Side-chain swaps in a minibinder against DinB

The target was the damage-inducible protein DinB from Bacteroidota.

Target sequence: MIQTSKQTRTLATLVKDYAAYNAWANKTLINWLRTKPEELMDASVASSFHSINKTLQHYLEAQQYWLAIIKDEAPELSTYQRTAPIPTAALFDLVVEQSAAFSDFVATLNDEDLQESVLIVTEYFQSNRDKFEYIQHVMNHSTYHRGQIVTMGRHIGLTDAPMTDYNFFLLMA

Starting binder sequence: GDEEALRRLQDAAFILYVFGFAVEIRVDPPPNRHVHIEINRAYADQPFVVRIRRRLYRDNPDYTYDVEIVDN

Co-folded model of the target and the binder:
Amino acid sequence: MIQTSKQTRTLATLVKDYAAYNAWANKTLINWLRTKPEELMDASVASSFHSINKTLQHYLEAQQYWLAIIKDEAPELSTYQRTAPIPTAALFDLVVEQSAAFSDFVATLNDEDLQESVLIVTEYFQSNRDKFEYIQHVMNHSTYHRGQIVTMGRHIGLTDAPMTDYNFFLLMA
Amino acid sequence: GDEEALRRLQDAAFILYVFGFAVEIRVDPPPNRHVHIEINRAYADQPFVVRIRRRLYRDNPDYTYDVEIVDN
Repeated sequence: MIQTSKQTRTLATLVKDYAAYNAWANKTLINWLRTKPEELMDASVASSFHSINKTLQHYLEAQQYWLAIIKDEAPELSTYQRTAPIPTAALFDLVVEQSAAFSDFVATLNDEDLQESVLIVTEYFQSNRDKFEYIQHVMNHSTYHRGQIVTMGRHIGLTDAPMTDYNFFLLMA
Repeated sequence: GDEEALRRLQDAAFILYVFGFAVEIRVDPPPNRHVHIEINRAYADQPFVVRIRRRLYRDNPDYTYDVEIVDN
């Protein structure tokens, strides 16, 4: 935790700003994608996930999983078990809405909340980290996949992606 | 019971997907009891992925599995 003589900046300050950035970056990217031909969102492009939509749905569902974890709730799995991929318009809305909900929840957490240990025990792994560590993972993970989407877009003719660097977010604050 | 076993199976499949090792998952509950997983070839032989798959098959023998190794 870092304090200055001008104002108190804490772990909660950093984590809240990073989650707000993530929501802004996701919304900015999605608003750009909304301007493009819908069929390109499912176009096959070599990457970790084989289309823009598949990449979006993957990190949406990861954000949903980790939000449930830091809320001490059971993750909801219904969207990827038995159903077709989420249709583009609904998927875009969900990414924006879920990212905002994630940011709103993080904004309710103080330093003590953020340093509360969350024990995850499954048949396959165990993890015992503070809430802020899982939140940081989600922020990094979504940034990783946004980078993939911008590059995938270039391969299919989408070459005007918006600037979503964290520093640019800070300049516009 | 069946509900608990399904939840553990869903957790295993979802872990592969959320961690990015699987590019697609689908778990059909009873009565179908079927699992579809597409695993990125780059990660298919990683010890963690192999361990999860082995435990998945071992612990849920009543399910059928369609596991496809895919190129990215």

All structures and binding effects described here came from computation, not from measurement.

1. Mutant Arg8Tyr/Val18Leu/Ile52Lys had greatly diminished predicted binding compared with the starting design, which remained the baseline. Originally, binder Arg8 lay against target Glu123, Val18 against target Ala62 and Tyr65, and Ile52 against target Tyr124. The candidate could not be placed reliably on the target, and no individual swap could be blamed.

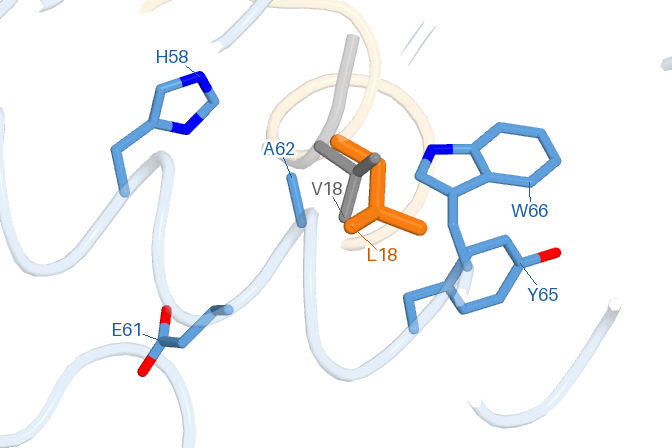
Val18Leu near target His58, Glu61, Ala62, Tyr65 and Trp66, with the old side chain gray, the new one orange and target residues blue. The close-ups each come from a single predicted structure, whose polar contacts are dashed; only those that persist from model to model count as bonds in the text.

2. Variant Ala12Tyr/Asp28Leu showed sharply decreased computed affinity. Ala12, in the binder's first helix, had rested on target Tyr124, while Asp28, in its first strand, only grazed target Gln81. A tyrosine may have been too bulky for the alanine's space, but no dependable complex emerged to show this.

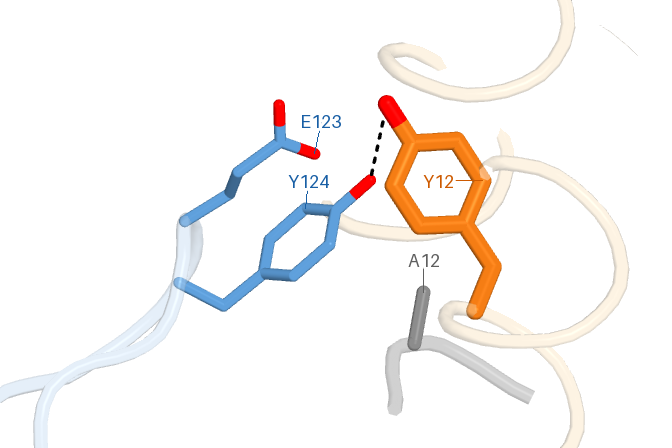
Ala12Tyr beside target Glu123 and Tyr124.

3. Asp71Pro was evaluated next, and the result was a much looser predicted binder. The backbone of this binder loop residue had hydrogen-bonded to target His50. Proline restricts the backbone and lacks an amide hydrogen, so it may have disturbed that arrangement, although the candidate's position was uncertain.

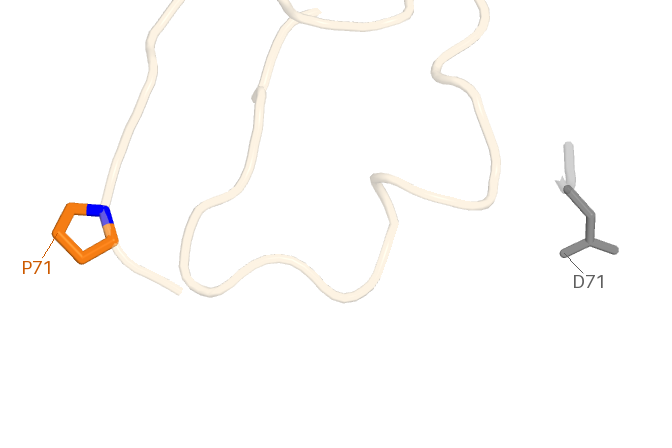
Asp71Pro, with the variant laid onto the baseline's pose.

4. Once Asp11Asn/Tyr17His was in the sequence, predicted affinity was lower. Binder Asp11 had hardly reached target Leu77, but Tyr17 had nestled among target Phe49, His58 and Glu61 and hydrogen-bonded with His58. The smaller histidine plausibly filled that site less well, though the swaps were not separated and the new contacts were unresolved.

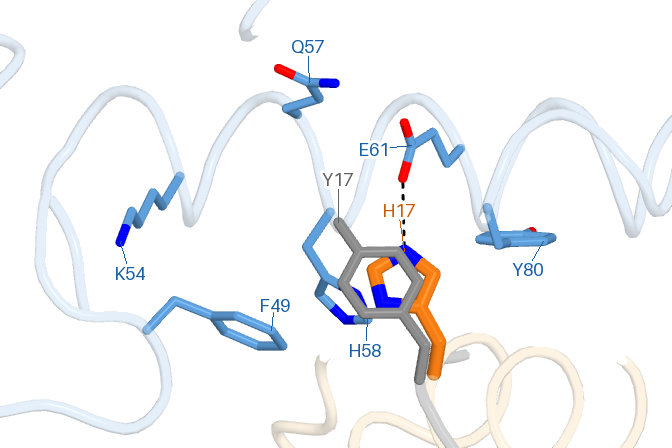
Tyr17His among target Phe49, Lys54, Gln57, His58, Glu61 and Tyr80.

5. Mutant Arg26Leu showed diminished binding in the prediction. Arg26, on the binder's first strand, had lain against target Arg82. Arginines can stack despite their like charges, and leucine may have been a poor substitute, but its placement was too uncertain to tell.

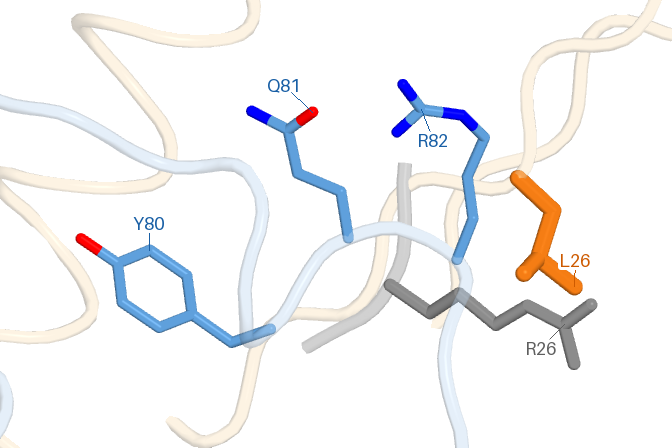
Arg26Leu laid onto the baseline's pose, near target Tyr80, Gln81 and Arg82.

6. Variant Asp11Tyr had decreased modelled affinity relative to the baseline. The binder's aspartate had only brushed target Leu77, and the candidate gave no trustworthy complex, so the contacts did not explain the loss.

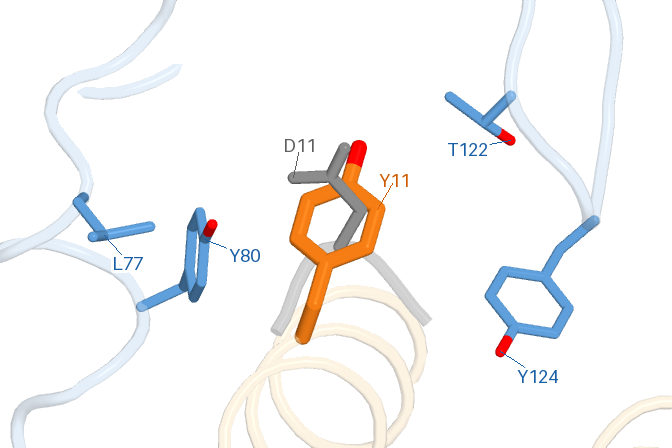
Asp11Tyr with target Leu77, Tyr80, Thr122 and Tyr124.

7. The next candidate was Gln10Phe/Tyr17Phe/Asn72Ser, predicted to be a far looser binder. Binder Gln10 had touched target Leu77, the Tyr17 hydroxyl had bonded to the backbone of target His58, and Asn72 had hydrogen-bonded with target Ser47, Ser48 and His50. Losing polar links may have mattered, but no reliable binding mode was found.

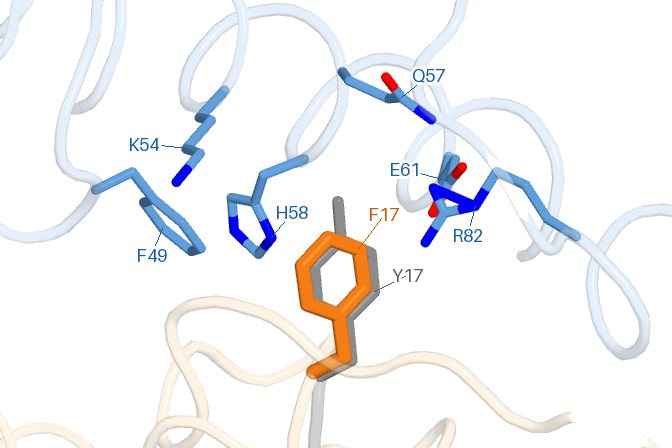
Tyr17Phe with target Phe49, Lys54, Gln57, His58, Glu61 and Arg82.

8. With Val18Leu alone in the sequence, predicted affinity was higher, and this became the baseline. Leucine met the same target residues as valine, Ala62 and Tyr65, and its longer side chain probably filled that hydrophobic patch better. Binder Ala22 gained contact with target Phe49, although salt bridges to target Lys54 and Glu123 were lost. The setback in candidate 1 therefore appeared to involve the accompanying swaps.

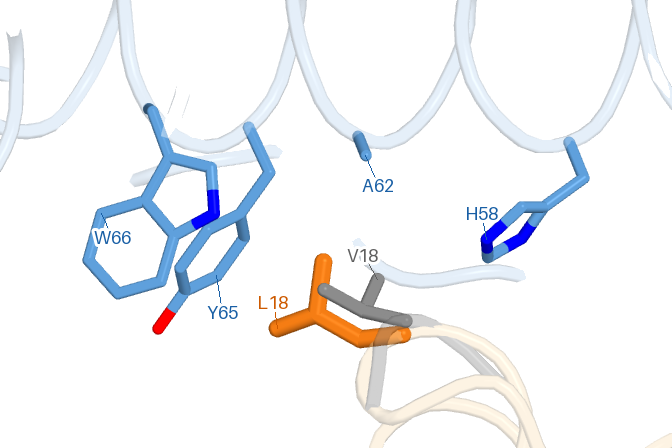
Val18Leu facing target His58, Ala62, Tyr65 and Trp66.

9. Mutant Asp11His had strongly diminished computed binding against this new baseline. Binder Asp11 had made only glancing contact with target Leu77 and Tyr124. The histidine version could not be positioned with confidence, leaving the large drop unexplained.

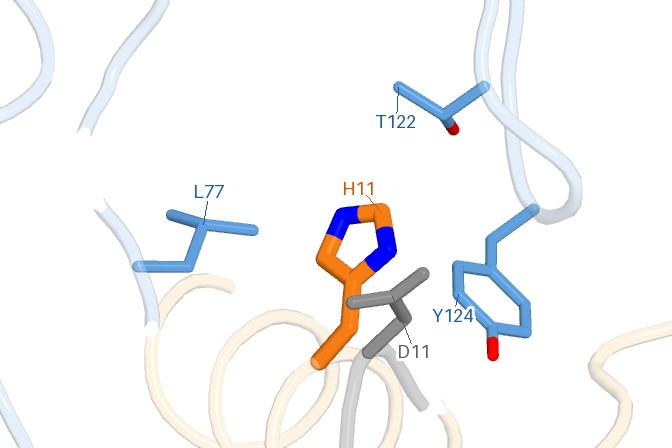
Asp11His near target Leu77, Thr122 and Tyr124.

10. Variant Phe48Ile showed a large decrease in predicted affinity. Phe48, in the binder's second helix, had only skimmed target Tyr124 and Phe125. Its ring may have supported the binder's fold beside this aromatic loop, a tentative reading given the lack of a credible new complex.

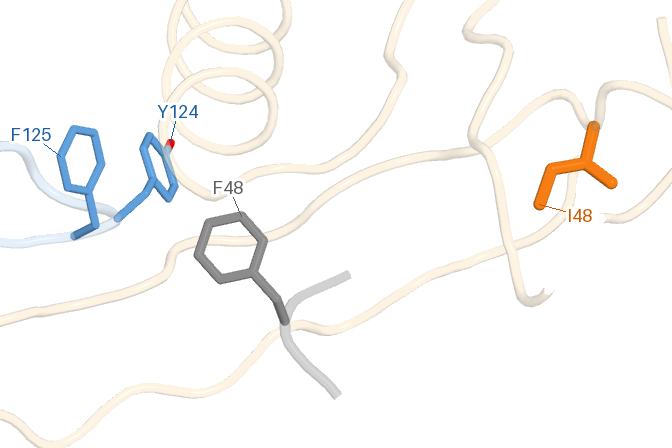
Phe48Ile laid onto the baseline's pose, beside target Tyr124 and Phe125.

11. Tyr17Phe/Arg51Asn was evaluated and gave a looser predicted binder than the baseline. Binder Phe17 kept the ring contacts with target Phe49, His58 and Glu61, and its backbone still bonded to His58. Without the hydroxyl, however, hydrogen bonds to Glu61 and the His58 backbone disappeared. That seemed the likelier cause, though binder position 51 also lost its faint contact with target Tyr124.

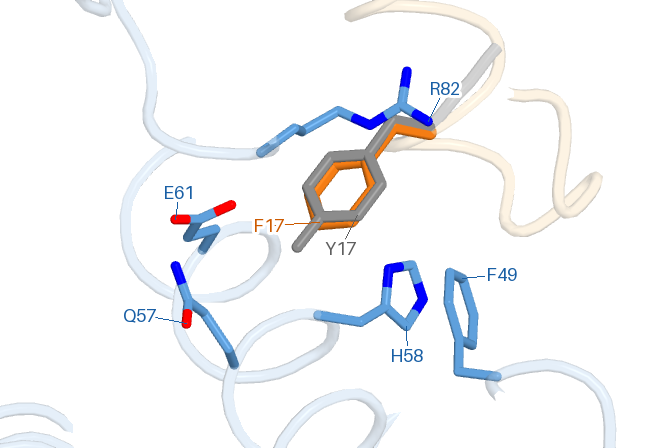
Tyr17Phe among target Phe49, Gln57, His58, Glu61 and Arg82.

12. Once Gln10Glu/Leu18Ile was introduced, expected affinity was lower. Binder Glu10 still touched target Ser78 but lost the glutamine's hydrogen bonds to the backbone of target Ser78 and Tyr80. Binder Ile18 contacted target Glu61 and Ala62 and no longer reached Tyr65. Isoleucine, like valine, branches close to the backbone, which may have suited this patch less well.

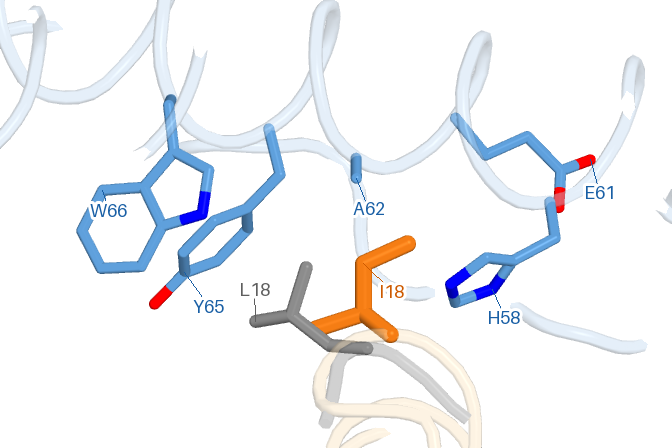
Leu18Ile facing target His58, Glu61, Ala62, Tyr65 and Trp66.

13. Mutant Asp11Phe/Gly20Asn had greatly diminished modelled binding. Both original binder residues had made marginal contacts, Asp11 with target Leu77 and Tyr124, and Gly20 with target Phe49 and His58. The binder's loop may have needed glycine's small size or flexibility, but the complex was unresolved and neither swap was tested alone.

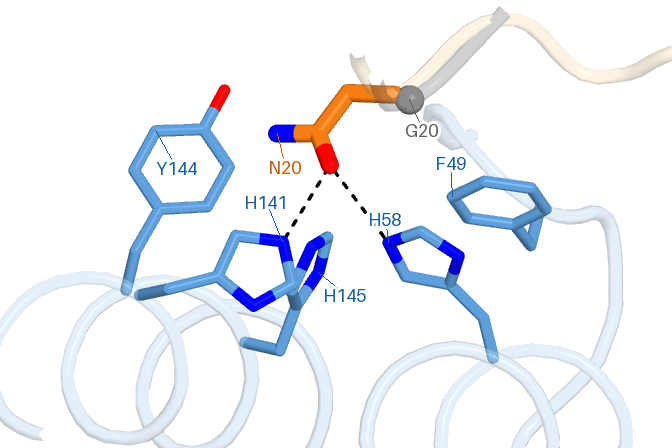
Gly20Asn near target Phe49, His58, His141, Tyr144 and His145.

14. Variant Gln10Leu/Ile52Phe/Arg55Asn showed steeply decreased predicted affinity. Leucine could not supply binder Gln10's side-chain hydrogen bonds. The other swaps reshaped the binder's second helix, where Ile52 and Arg55 had pressed against target Tyr124 and Arg55 had bonded to the backbone of target Glu123. With no dependable placement, the cause stayed open.

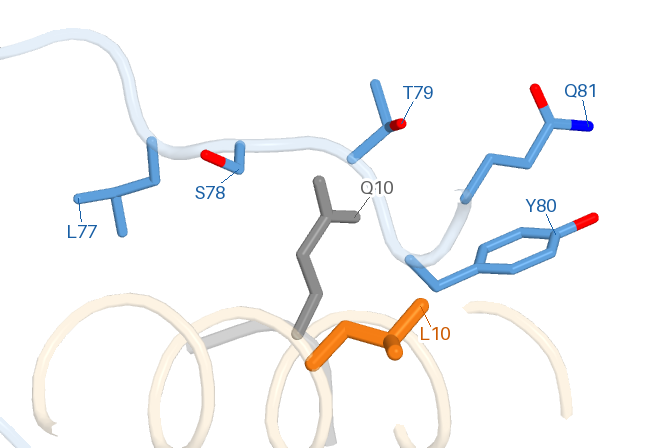
Gln10Leu laid onto the baseline's pose, beside target Leu77 through Gln81.

15. The next candidate was Gln10Glu/Val23Lys/Arg55Tyr, a tighter predicted binder that became the baseline. Val23, on the binder's first strand, had lacked a steady target contact, whereas Lys23 hydrogen-bonded to the backbone of target Ser47 and Ser48 and lay against Ser48 and His50. Lysine's long reach and terminal amine suit exposed backbone carbonyls. Binder Glu24 also regained its salt bridge with target Lys54, and Glu38 bonded to target His50. Binder Glu10 and Tyr55 lost their predecessors' hydrogen bonds, though Tyr55 still met target Tyr124. Lys23 was thus a plausible contributor, but was not isolated.

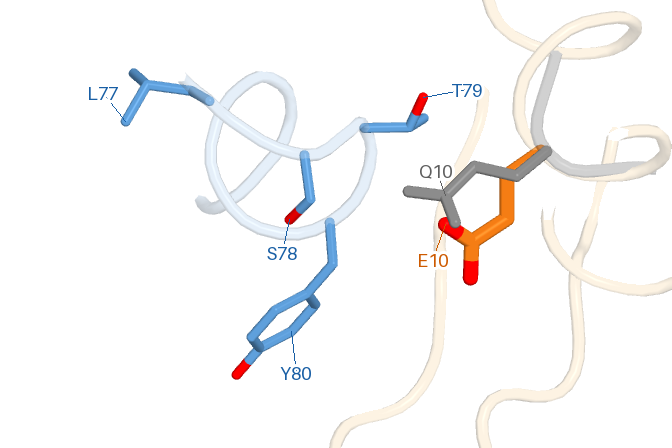
Gln10Glu beside target Leu77, Ser78, Thr79 and Tyr80.

16. Once Asp11His/Lys23Val was in place, computed affinity was far lower. Restoring valine removed the binder amine that had bonded to target Ser47 and Ser48, while Asp11 had scarcely met target Tyr124. No reliable complex emerged, and because Asp11His had already done harm alone, the loss could not be assigned to position 23.

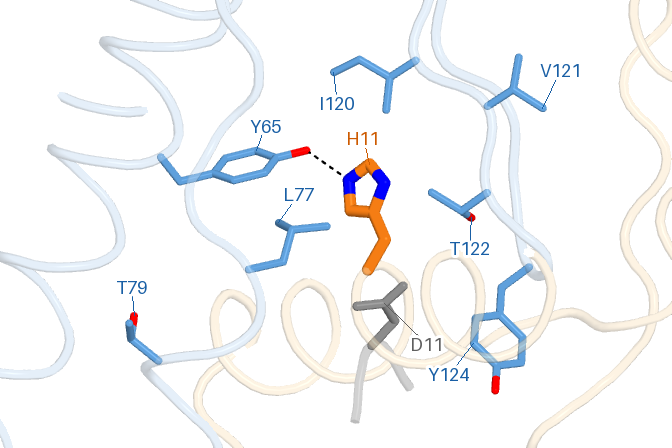
Asp11His with target Tyr65, Leu77, Thr79, Ile120, Val121, Thr122 and Tyr124.

17. Mutant Asp11His/Asn60Phe showed enhanced predicted binding, and both swaps were kept. Where binder Asp11 had only grazed target Tyr124, His11 hydrogen-bonded to target Tyr65 and rested against Tyr65 and Leu77. Binder Tyr17 also recovered its bond to target Glu61. Position 60, in a binder loop, had no lasting target contact before or after. The unfavorable His11 candidates had both carried Val23 and Asn60, suggesting that histidine needed Lys23, Phe60 or both.

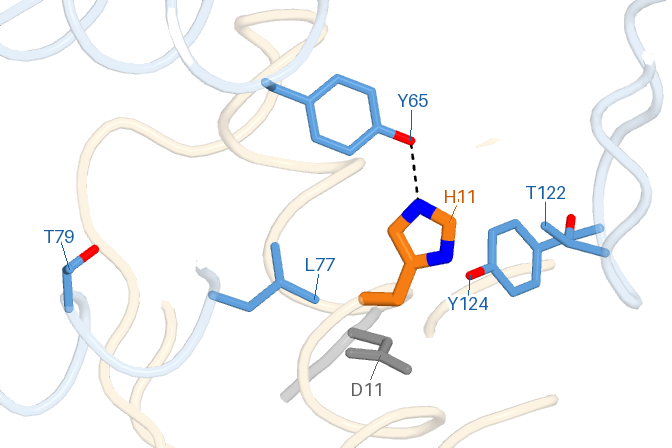
Asp11His with target Tyr65, Leu77, Thr79, Thr122 and Tyr124.

Candidate 17 was the best design overall. It carried Gln10Glu/Asp11His/Val18Leu/Val23Lys/Arg55Tyr/Asn60Phe and was predicted to bind far better than the start, with a confidently modelled interface.

Final binder sequence: GDEEALRRLEHAAFILYLFGFAKEIRVDPPPNRHVHIEINRAYADQPFVVRIRRYLYRDFPDYTYDVEIVDN

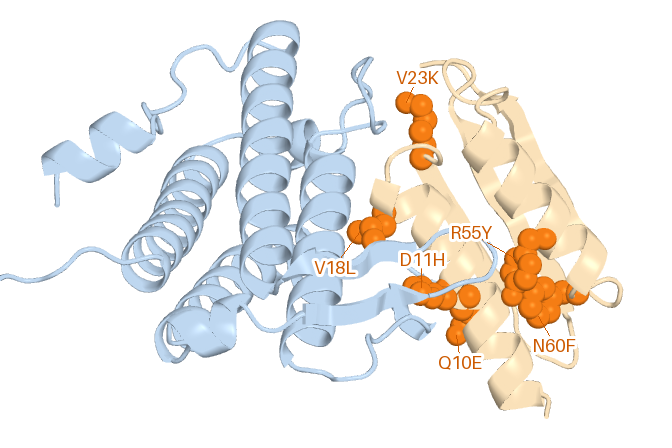
The whole final complex, with the target pale blue, the binder pale orange and side chains that differ from the start as orange spheres.

Against this target, the predictions favored a first helix with tyrosine at position 17, offering a ring to target Phe49 and His58 and a hydroxyl to Glu61 and the His58 backbone. They favored leucine at binder position 18, the only swap shown to help alone, against target Ala62, Tyr65 and Trp66. Binder Phe14 added an aromatic surface beside target Tyr65, Leu77 and Tyr80, while His11 was favorable only in the design with Lys23 and Phe60.

Around target Tyr124 and Phe125, the favored binder presented a small Ala12, aliphatic Ile15 and Ile52, and aromatic Phe48 and Tyr55, with Arg51 bonding to the target backbone. The target stretch from Ser47 to Lys54 took charged partners from the binder's strands: Lys23, Glu24 and Glu38.

The predictions disfavored Asp71Pro, Arg26Leu, Phe48Ile and Asp11Tyr individually. Less certainly, because other swaps came along, they argued against removing the Tyr17 hydroxyl, placing isoleucine at position 18, enlarging Ala12 or Gly20, and replacing Ile52.